Engineer: The target is the Gloeobacter protein Glr4293, possibly just one domain of it: MQYLAVAYTRDIPAGRVYPVLVGGRELILVRDGQDNVYALDGLCPHRHLPLAGAEVWKGVLECPWHHFQYDVRTGENLYPRRVYPAQLAARLGDHVRPLRIYPVRTVDEQIQVGMPEAGGTPRFP

The starting minibinder is: QSEMEKLAKKRFAELSKVLDGTPEEAFEFIKRASKELASKVKNSDDARLAEAFRANALFIYDVFFNQ

The two are predicted to dock like this:
């Protein structure tokens, strides 16, 4: 695990995602109303499309493409995955998987994201 | 769980069965269900859920009938 500096808290607008490139990966940063910062994959799970431009409210990230809603703290697909019957969710497979999340720490308002060390095998989404 | 979420859950369960039928039946169901949810919007949270239902149902339609 290697922490990389990626932004300052002041750079992250409220209510919208902040795209960053960290160790060659596209991520997004999200700041909540209490200045906690979260880091998630920058591509949506269901079509691998950019989450740049996604809205965030009340800890919920909404994908702009198909309006899937995710918990910014856990990456869990909150809507509509939670309201699908299990059979439908199974048939949709990877389209409804959670967003990958990354560890974040803040040092004097500098945001640092924990990334797998170079040379490790990346986990597939 | 809001009343809008409960309604969406019920309509997704019905959609799951309708997807085994024809594309025309599935599309017509999606139109009717989306209109129903839209008609019951009472606030901005409901509006987001109703739009998400419509967009998600159309995505599901595409997965089952266009992929």
């Amino acid at each position: 695990m290697q922490y990389l500096a990626v932004a300052y808290t002041r750079d992250i607008p409220a209510g919208r995602v902040y795209p960053v490139l960290v160790g060659g990966r596209e991520l997004i940063l999200v700041r909540d109303g209490q200045d906690n910062v979260y880091a998630l994959d920058g591509l949506c799970p269901h079509r691998h499309l950019p989450l740049a431009g996604a809205e965030v409210w009340k800890g919920v990230l909404e994908c702009p493409w198909h309006h899937f809603q995710y918990d910014v703290r856990t990456g869990e697909n909150l809507y509509p995955r939670r309201v699908y019957p299990a059979q439908l969710a199974a048939r949709l497979g990877d389209h409804v998987r959670p967003l990958r999340i990354y560890p974040v720490r803040t040092v004097d308002e500098q945001i640092q994201v924990g990334m797998p060390e170079a040379g490790g095998t990346p986990r597939f989404p | 769980q809001s009343e809008m979420e409960k309604l969406a859950k019920k309509r997704f369960a019905e959609l799951s069965k309708v997807l085994d039928g024809t594309p025309e039946e599935a599309f017509e169901f999606i139109k009717r269900a989306s209109k129903e949810l839209a008609s019951k919007v009472k606030n901005s949270d409901d509006a987001r859920l109703a739009e998400a239902f419509r967009a998600n149902a159309l995505f599901i339609y595409d997965v089952f009938f266009n992929q």

Where do they meet?

Analyst: Binder helices 1 and 3 cover the target's loops around His66 and Tyr79 to Pro85, its helical stretch from Gln87 to His95, and strands bearing Glu55, Glu62 and Phe68. All structures and binding effects here are computed, not measured, and may be mistaken.

Engineer: What does Ser16Asn do in binder helix 1?

Analyst: It is predicted to boost binding. Serine only grazes the target, while the longer amide hydrogen-bonds to target Gln87 and Arg91 and rests against Leu88. This variant becomes the reference.

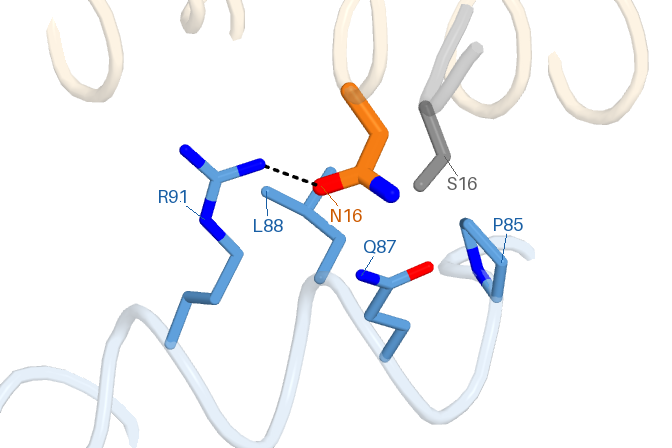
Ser16Asn beside target Gln87, Leu88 and Arg91, with the old side chain gray, the new one orange and the target blue. The close-ups each come from a single predicted structure, whose polar contacts are dashed; the text follows the consensus of the predictions, so the two can differ.

Engineer: And Asp20Ser/Arg48Tyr?

Analyst: It ranks far lower. In the reference, Asp20 forms a salt bridge with target Arg91, and Arg48 in helix 3 pairs with target Glu55 and Glu62. The variant has no reliable placement, plausibly because both charges are gone.

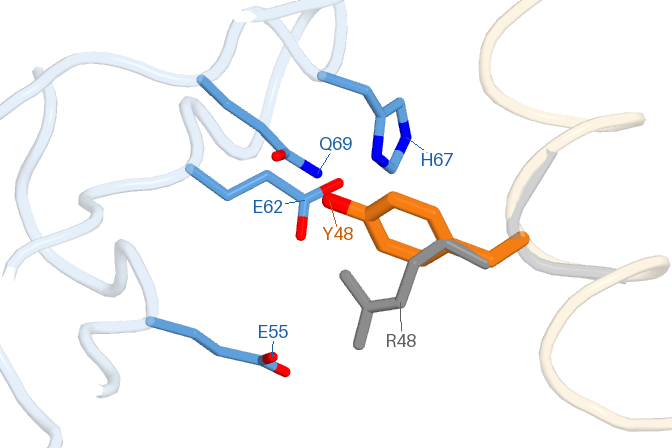
Arg48Tyr, overlaid on the earlier pose, near target Glu55 and Glu62.

Engineer: What about Phe59Met in helix 3?

Analyst: The predicted effect is negative. The ring touches target His46, Arg47, His66, Phe68 and His95, whereas the slimmer methionine keeps only His46 and Phe68. Binder Asn56 also loses a hydrogen bond to target Tyr84.

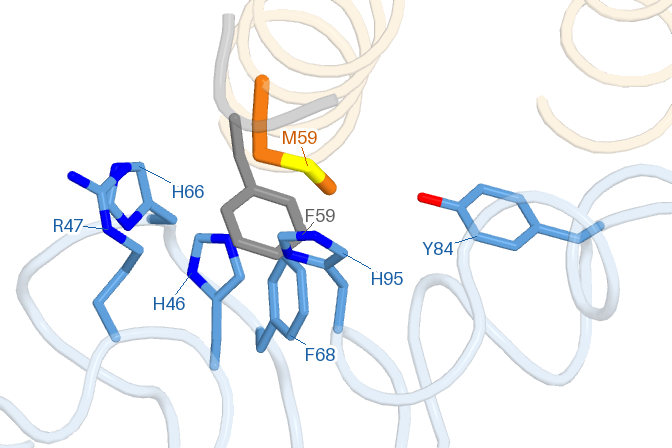
Phe59Met among target His46, His66, Phe68 and His95.

Engineer: How does Asn16Asp/Leu49Glu/Glu51Ile/Asn56Gln fare?

Analyst: The calculation strongly disfavors it and cannot settle on a pose. The changes disturb Asn16's hydrogen bonds, Leu49 against target Tyr79, Glu51 against target His67, and Asn56's bonds to target His66 and Tyr84. No single change can be blamed.

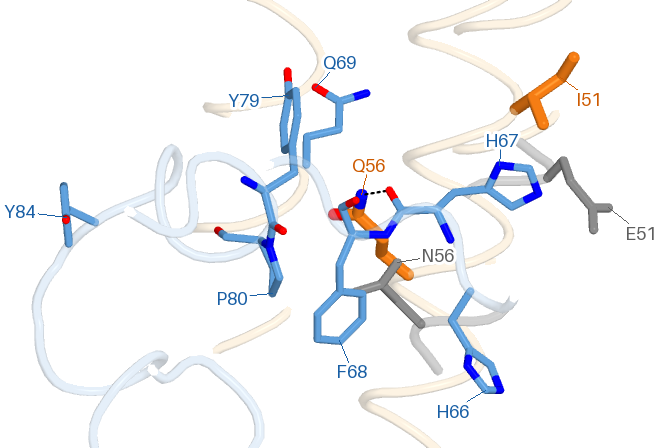
Asn56Gln and Glu51Ile near target His66, His67 and Tyr84.

Engineer: Asp62Asn, in helix 3?

Analyst: It ranks lower, with an uncertain pose. Asparagine keeps the shape but lacks the charge for Asp62's salt bridge with target Arg47, which may explain the drop.

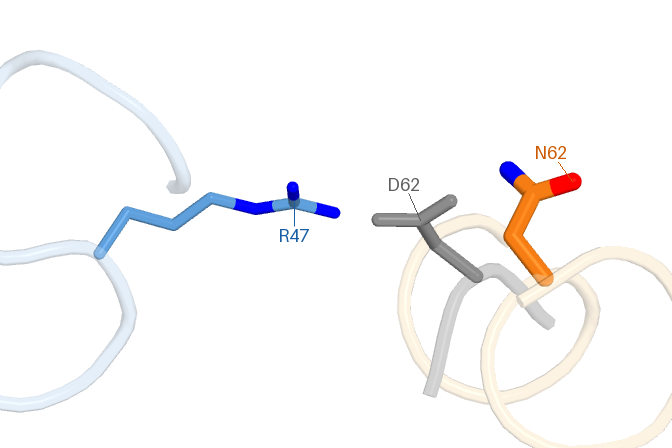
Asp62Asn beside target Arg47.

Engineer: What happens with Asn16Trp?

Analyst: It is predicted to diminish binding sharply, and no dependable pose emerges. The bulky indole probably cannot fit by target Leu88 or reproduce the amide's bonds to Gln87 and Arg91.

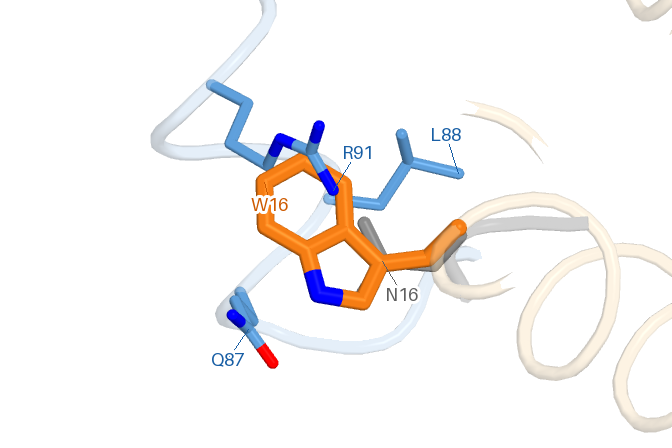
Asn16Trp, overlaid on the earlier pose, near target Gln87, Leu88 and Arg91.

Engineer: And Ile60Phe in helix 3?

Analyst: The predicted effect is strongly negative. Isoleucine nestles against target Tyr84, Leu88 and Leu92. The variant cannot be placed reliably, suggesting that this hydrophobic patch lacks room for a ring.

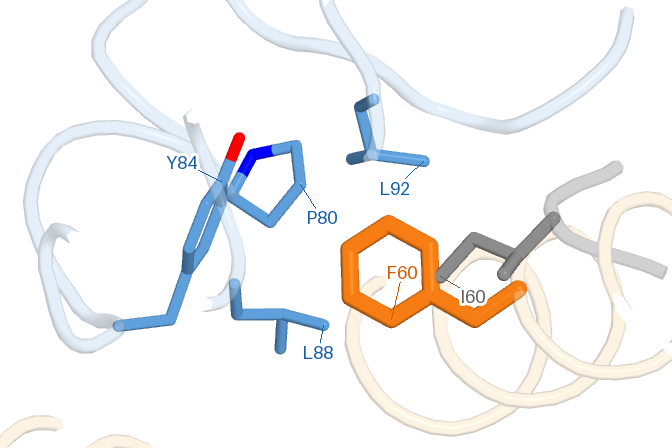
Ile60Phe among target Tyr84, Leu88 and Leu92.

Engineer: What of Ala8Val/Glu51Lys/Asn56Gln/Phe59Met?

Analyst: It ranks far higher and becomes the reference. Val8 reaches target Val83, where alanine had no steady contact, and Lys51 lies against target His67 as glutamate did. Gln56 keeps the hydrogen bonds to the target's His66 backbone and Tyr84, while trading Pro80 for Tyr79. Met59 touches target His66 and Phe68. Binder Glu5 gains target Arg82, though Asp62's salt bridge and Phe64's contact with target Leu88 disappear. Since Phe59Met alone ranks lower, context evidently matters, and the credit belongs to the combination.

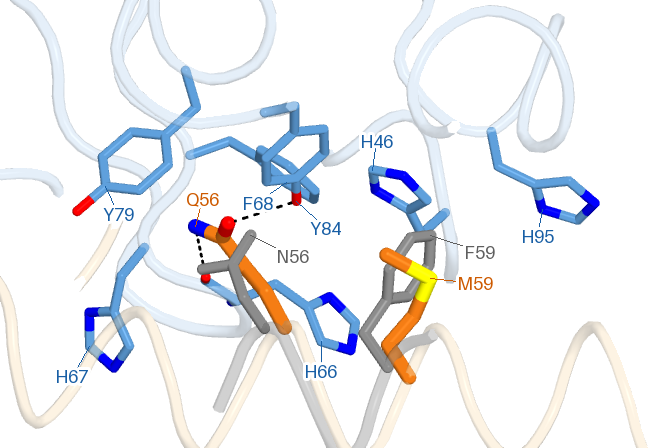
Asn56Gln and Phe59Met near target His66, Phe68, Tyr79 and Tyr84.

Engineer: How about Val8Met/Phe12Tyr in helix 1?

Analyst: The calculation disfavors it. Met8 still meets target Val83, and Tyr12 keeps Val83, Tyr84 and Leu88. Binder Glu5 loses target Arg82 and Asn16 loses target Pro85, but other contacts form, so the cause is unclear.

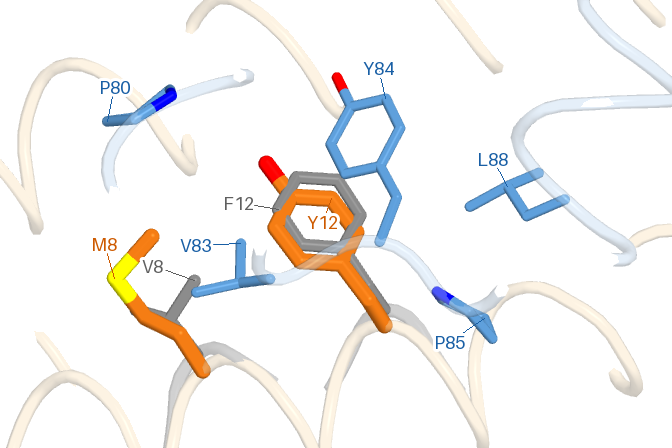
Phe12Tyr and Val8Met near target Val83, Tyr84 and Leu88.

Engineer: Lys10Asn, in the same helix?

Analyst: It ranks far lower, although neither side chain steadily touches the target. Binder Glu5 loses its salt bridge to target Arg82, while Gln56 gains a bond to the target's His67 backbone. That hardly explains the drop; asparagine's poorer helix-forming tendency might contribute.

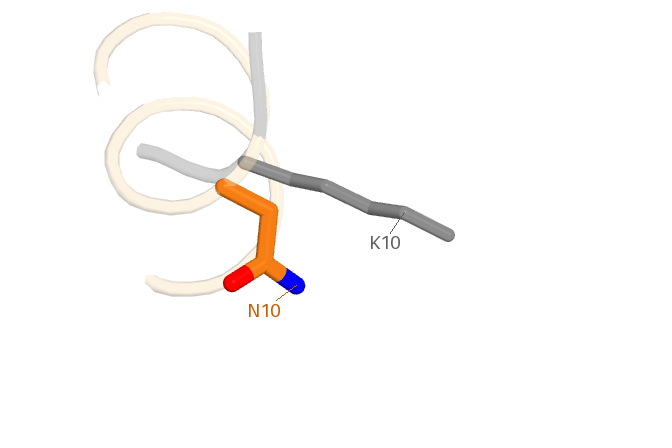
Lys10Asn, with no target residue close enough to draw.

Engineer: What does Asn16Ile/Leu49Asp do?

Analyst: It is predicted to diminish binding greatly. Ile16 touches target Gln87 and Leu88, but the hydrogen bonds to Gln87 and Arg91 vanish. Asp49 only brushes target Tyr79, where leucine sat firmly. Either loss could matter.

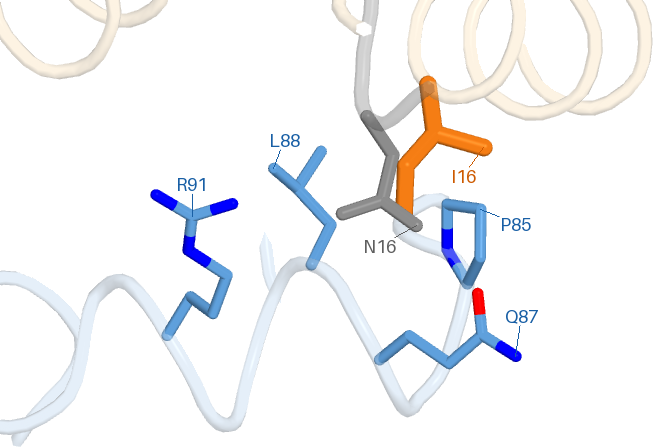
Asn16Ile beside target Gln87, Leu88 and Arg91.

Engineer: And Ala13Val/Leu49Ile?

Analyst: The calculation favors it, making it the reference. Val13 in helix 1 settles against target Pro85, which alanine scarcely reached, and binder Lys9 gains a hydrogen bond to the target's Arg82 backbone. Ile49 has no steady contact, and binder Glu5 and Val8 lose their hold on target Arg82 and Val83. The hydrophobic fit at Pro85 may help, but neither change is isolated.

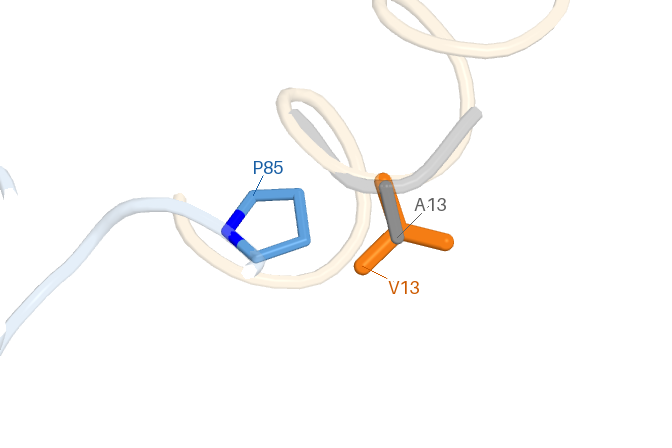
Ala13Val beside target Pro85.

Engineer: What about Val8Phe?

Analyst: The predicted effect is heavily negative. Valine now just skims target Val83, while the ring reaches Tyr79, Val83 and Tyr84. However, binder Lys9 loses its bond to target Arg82, and Phe12 loses target Val83. The added bulk seems to displace useful neighbors.

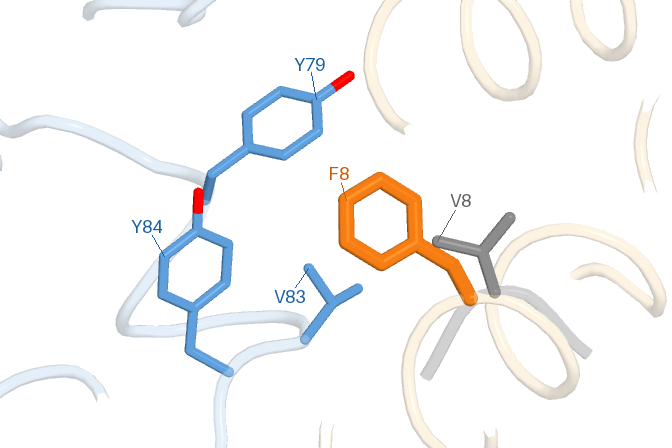
Val8Phe among target Tyr79, Val83 and Tyr84.

Engineer: Asp20Tyr/Ala52His?

Analyst: That variant ranks far lower and lacks a trustworthy pose. Tyrosine cannot keep the salt bridge to target Arg91, and histidine may crowd target His67, where the small Ala52 of helix 3 fits. Their effects cannot be separated.

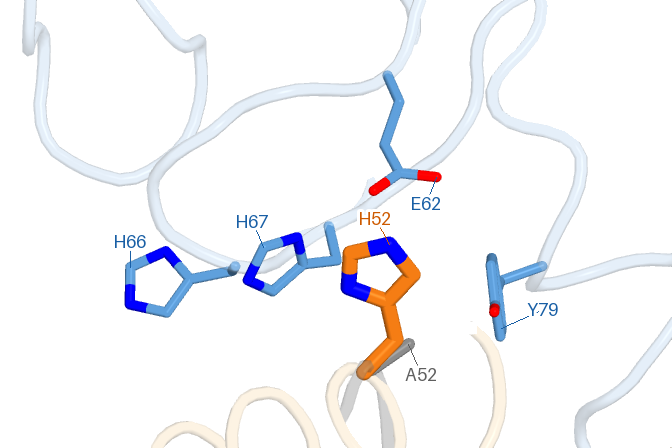
Ala52His, overlaid on the earlier pose, near target His66 and His67.

Engineer: How does Lys9Arg/Leu19Met/Met59Leu/Val63Ala compare?

Analyst: It is strongly disfavored by the calculation, with its placement unresolved. In the reference, Lys9 bonds to target Arg82, Leu19 grazes target Leu88 and Arg91, Met59 meets target His46, His66 and Phe68, and Val63 touches target His95. The changes look conservative, but together may spoil the fit of both helices.

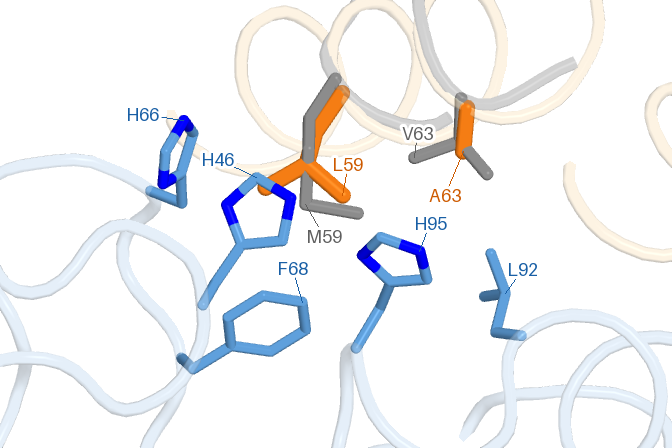
Met59Leu and Val63Ala, overlaid on the earlier pose, near target His46, Phe68 and His95.

Engineer: And Asp20Phe by itself?

Analyst: It is predicted to diminish binding severely, again leaving the pose in doubt. The salt bridge to target Arg91 is no longer possible. Every variant that removes this aspartate ranks far lower, which suggests its charge matters.

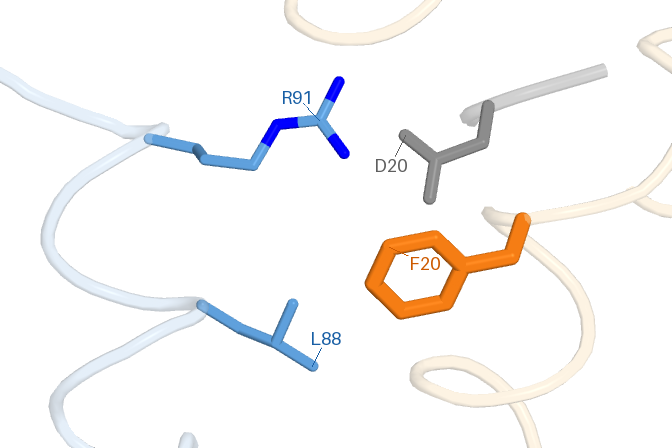
Asp20Phe near target Leu88 and Arg91.

Engineer: What does Lys9Thr do?

Analyst: It ranks far lower. Lysine hydrogen-bonds to the target's Arg82 backbone and lies along Val83. Threonine, apparently too short, loses the bond and hardly reaches Val83. Contacts along helix 3 also shift.

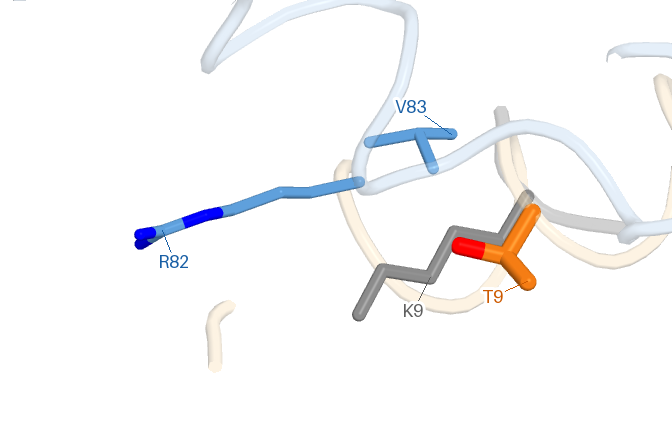
Lys9Thr beside target Arg82 and Val83.

Engineer: Which design is best overall?

Analyst: The one carrying Ala8Val/Ala13Val/Ser16Asn/Leu49Ile/Glu51Lys/Asn56Gln/Phe59Met. It ranks far higher than the start, with a confidently predicted interface: QSEMEKLVKKRFVELNKVLDGTPEEAFEFIKRASKELASKVKNSDDARIAKAFRAQALMIYDVFFNQ

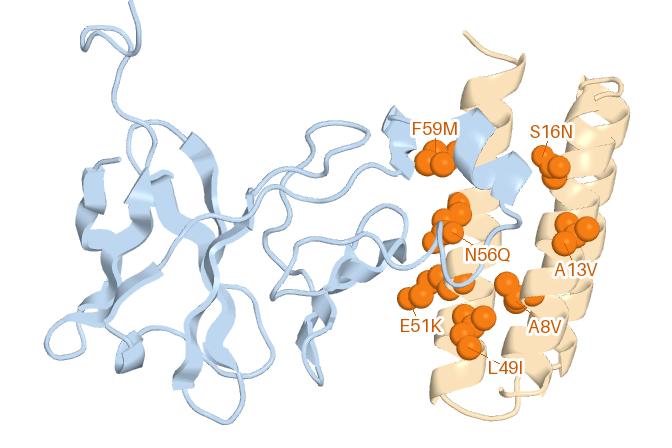
The final complex, with the target pale blue, the binder pale orange and the changed side chains as orange spheres.

Engineer: So what does this target want from a binder?

Analyst: On binder helix 1, the predictions favor the long Lys9 for target Arg82, hydrophobic Phe12 and Val13 over Val83 to Pro85, the Asn16 amide for Gln87 and Arg91, and acidic Asp20 for Arg91.

On helix 3, they favor basic Arg48 for target Glu55 and Glu62, small Ala52 by His67, and an amide at 56 bonding to the His66 backbone and Tyr84. Hydrophobic Met59, Ile60 and Val63 cover target Phe68, Leu88, Leu92 and His95. Several of these preferences rest on combined changes, and Met59 is favored only alongside others.

The predictions argue against aromatic rings at binder positions 8, 16, 20 and 60, against neutralizing the salt-bridging residues, and against shortening Lys9. Even Lys10, which makes no steady target contact, is best not swapped for asparagine.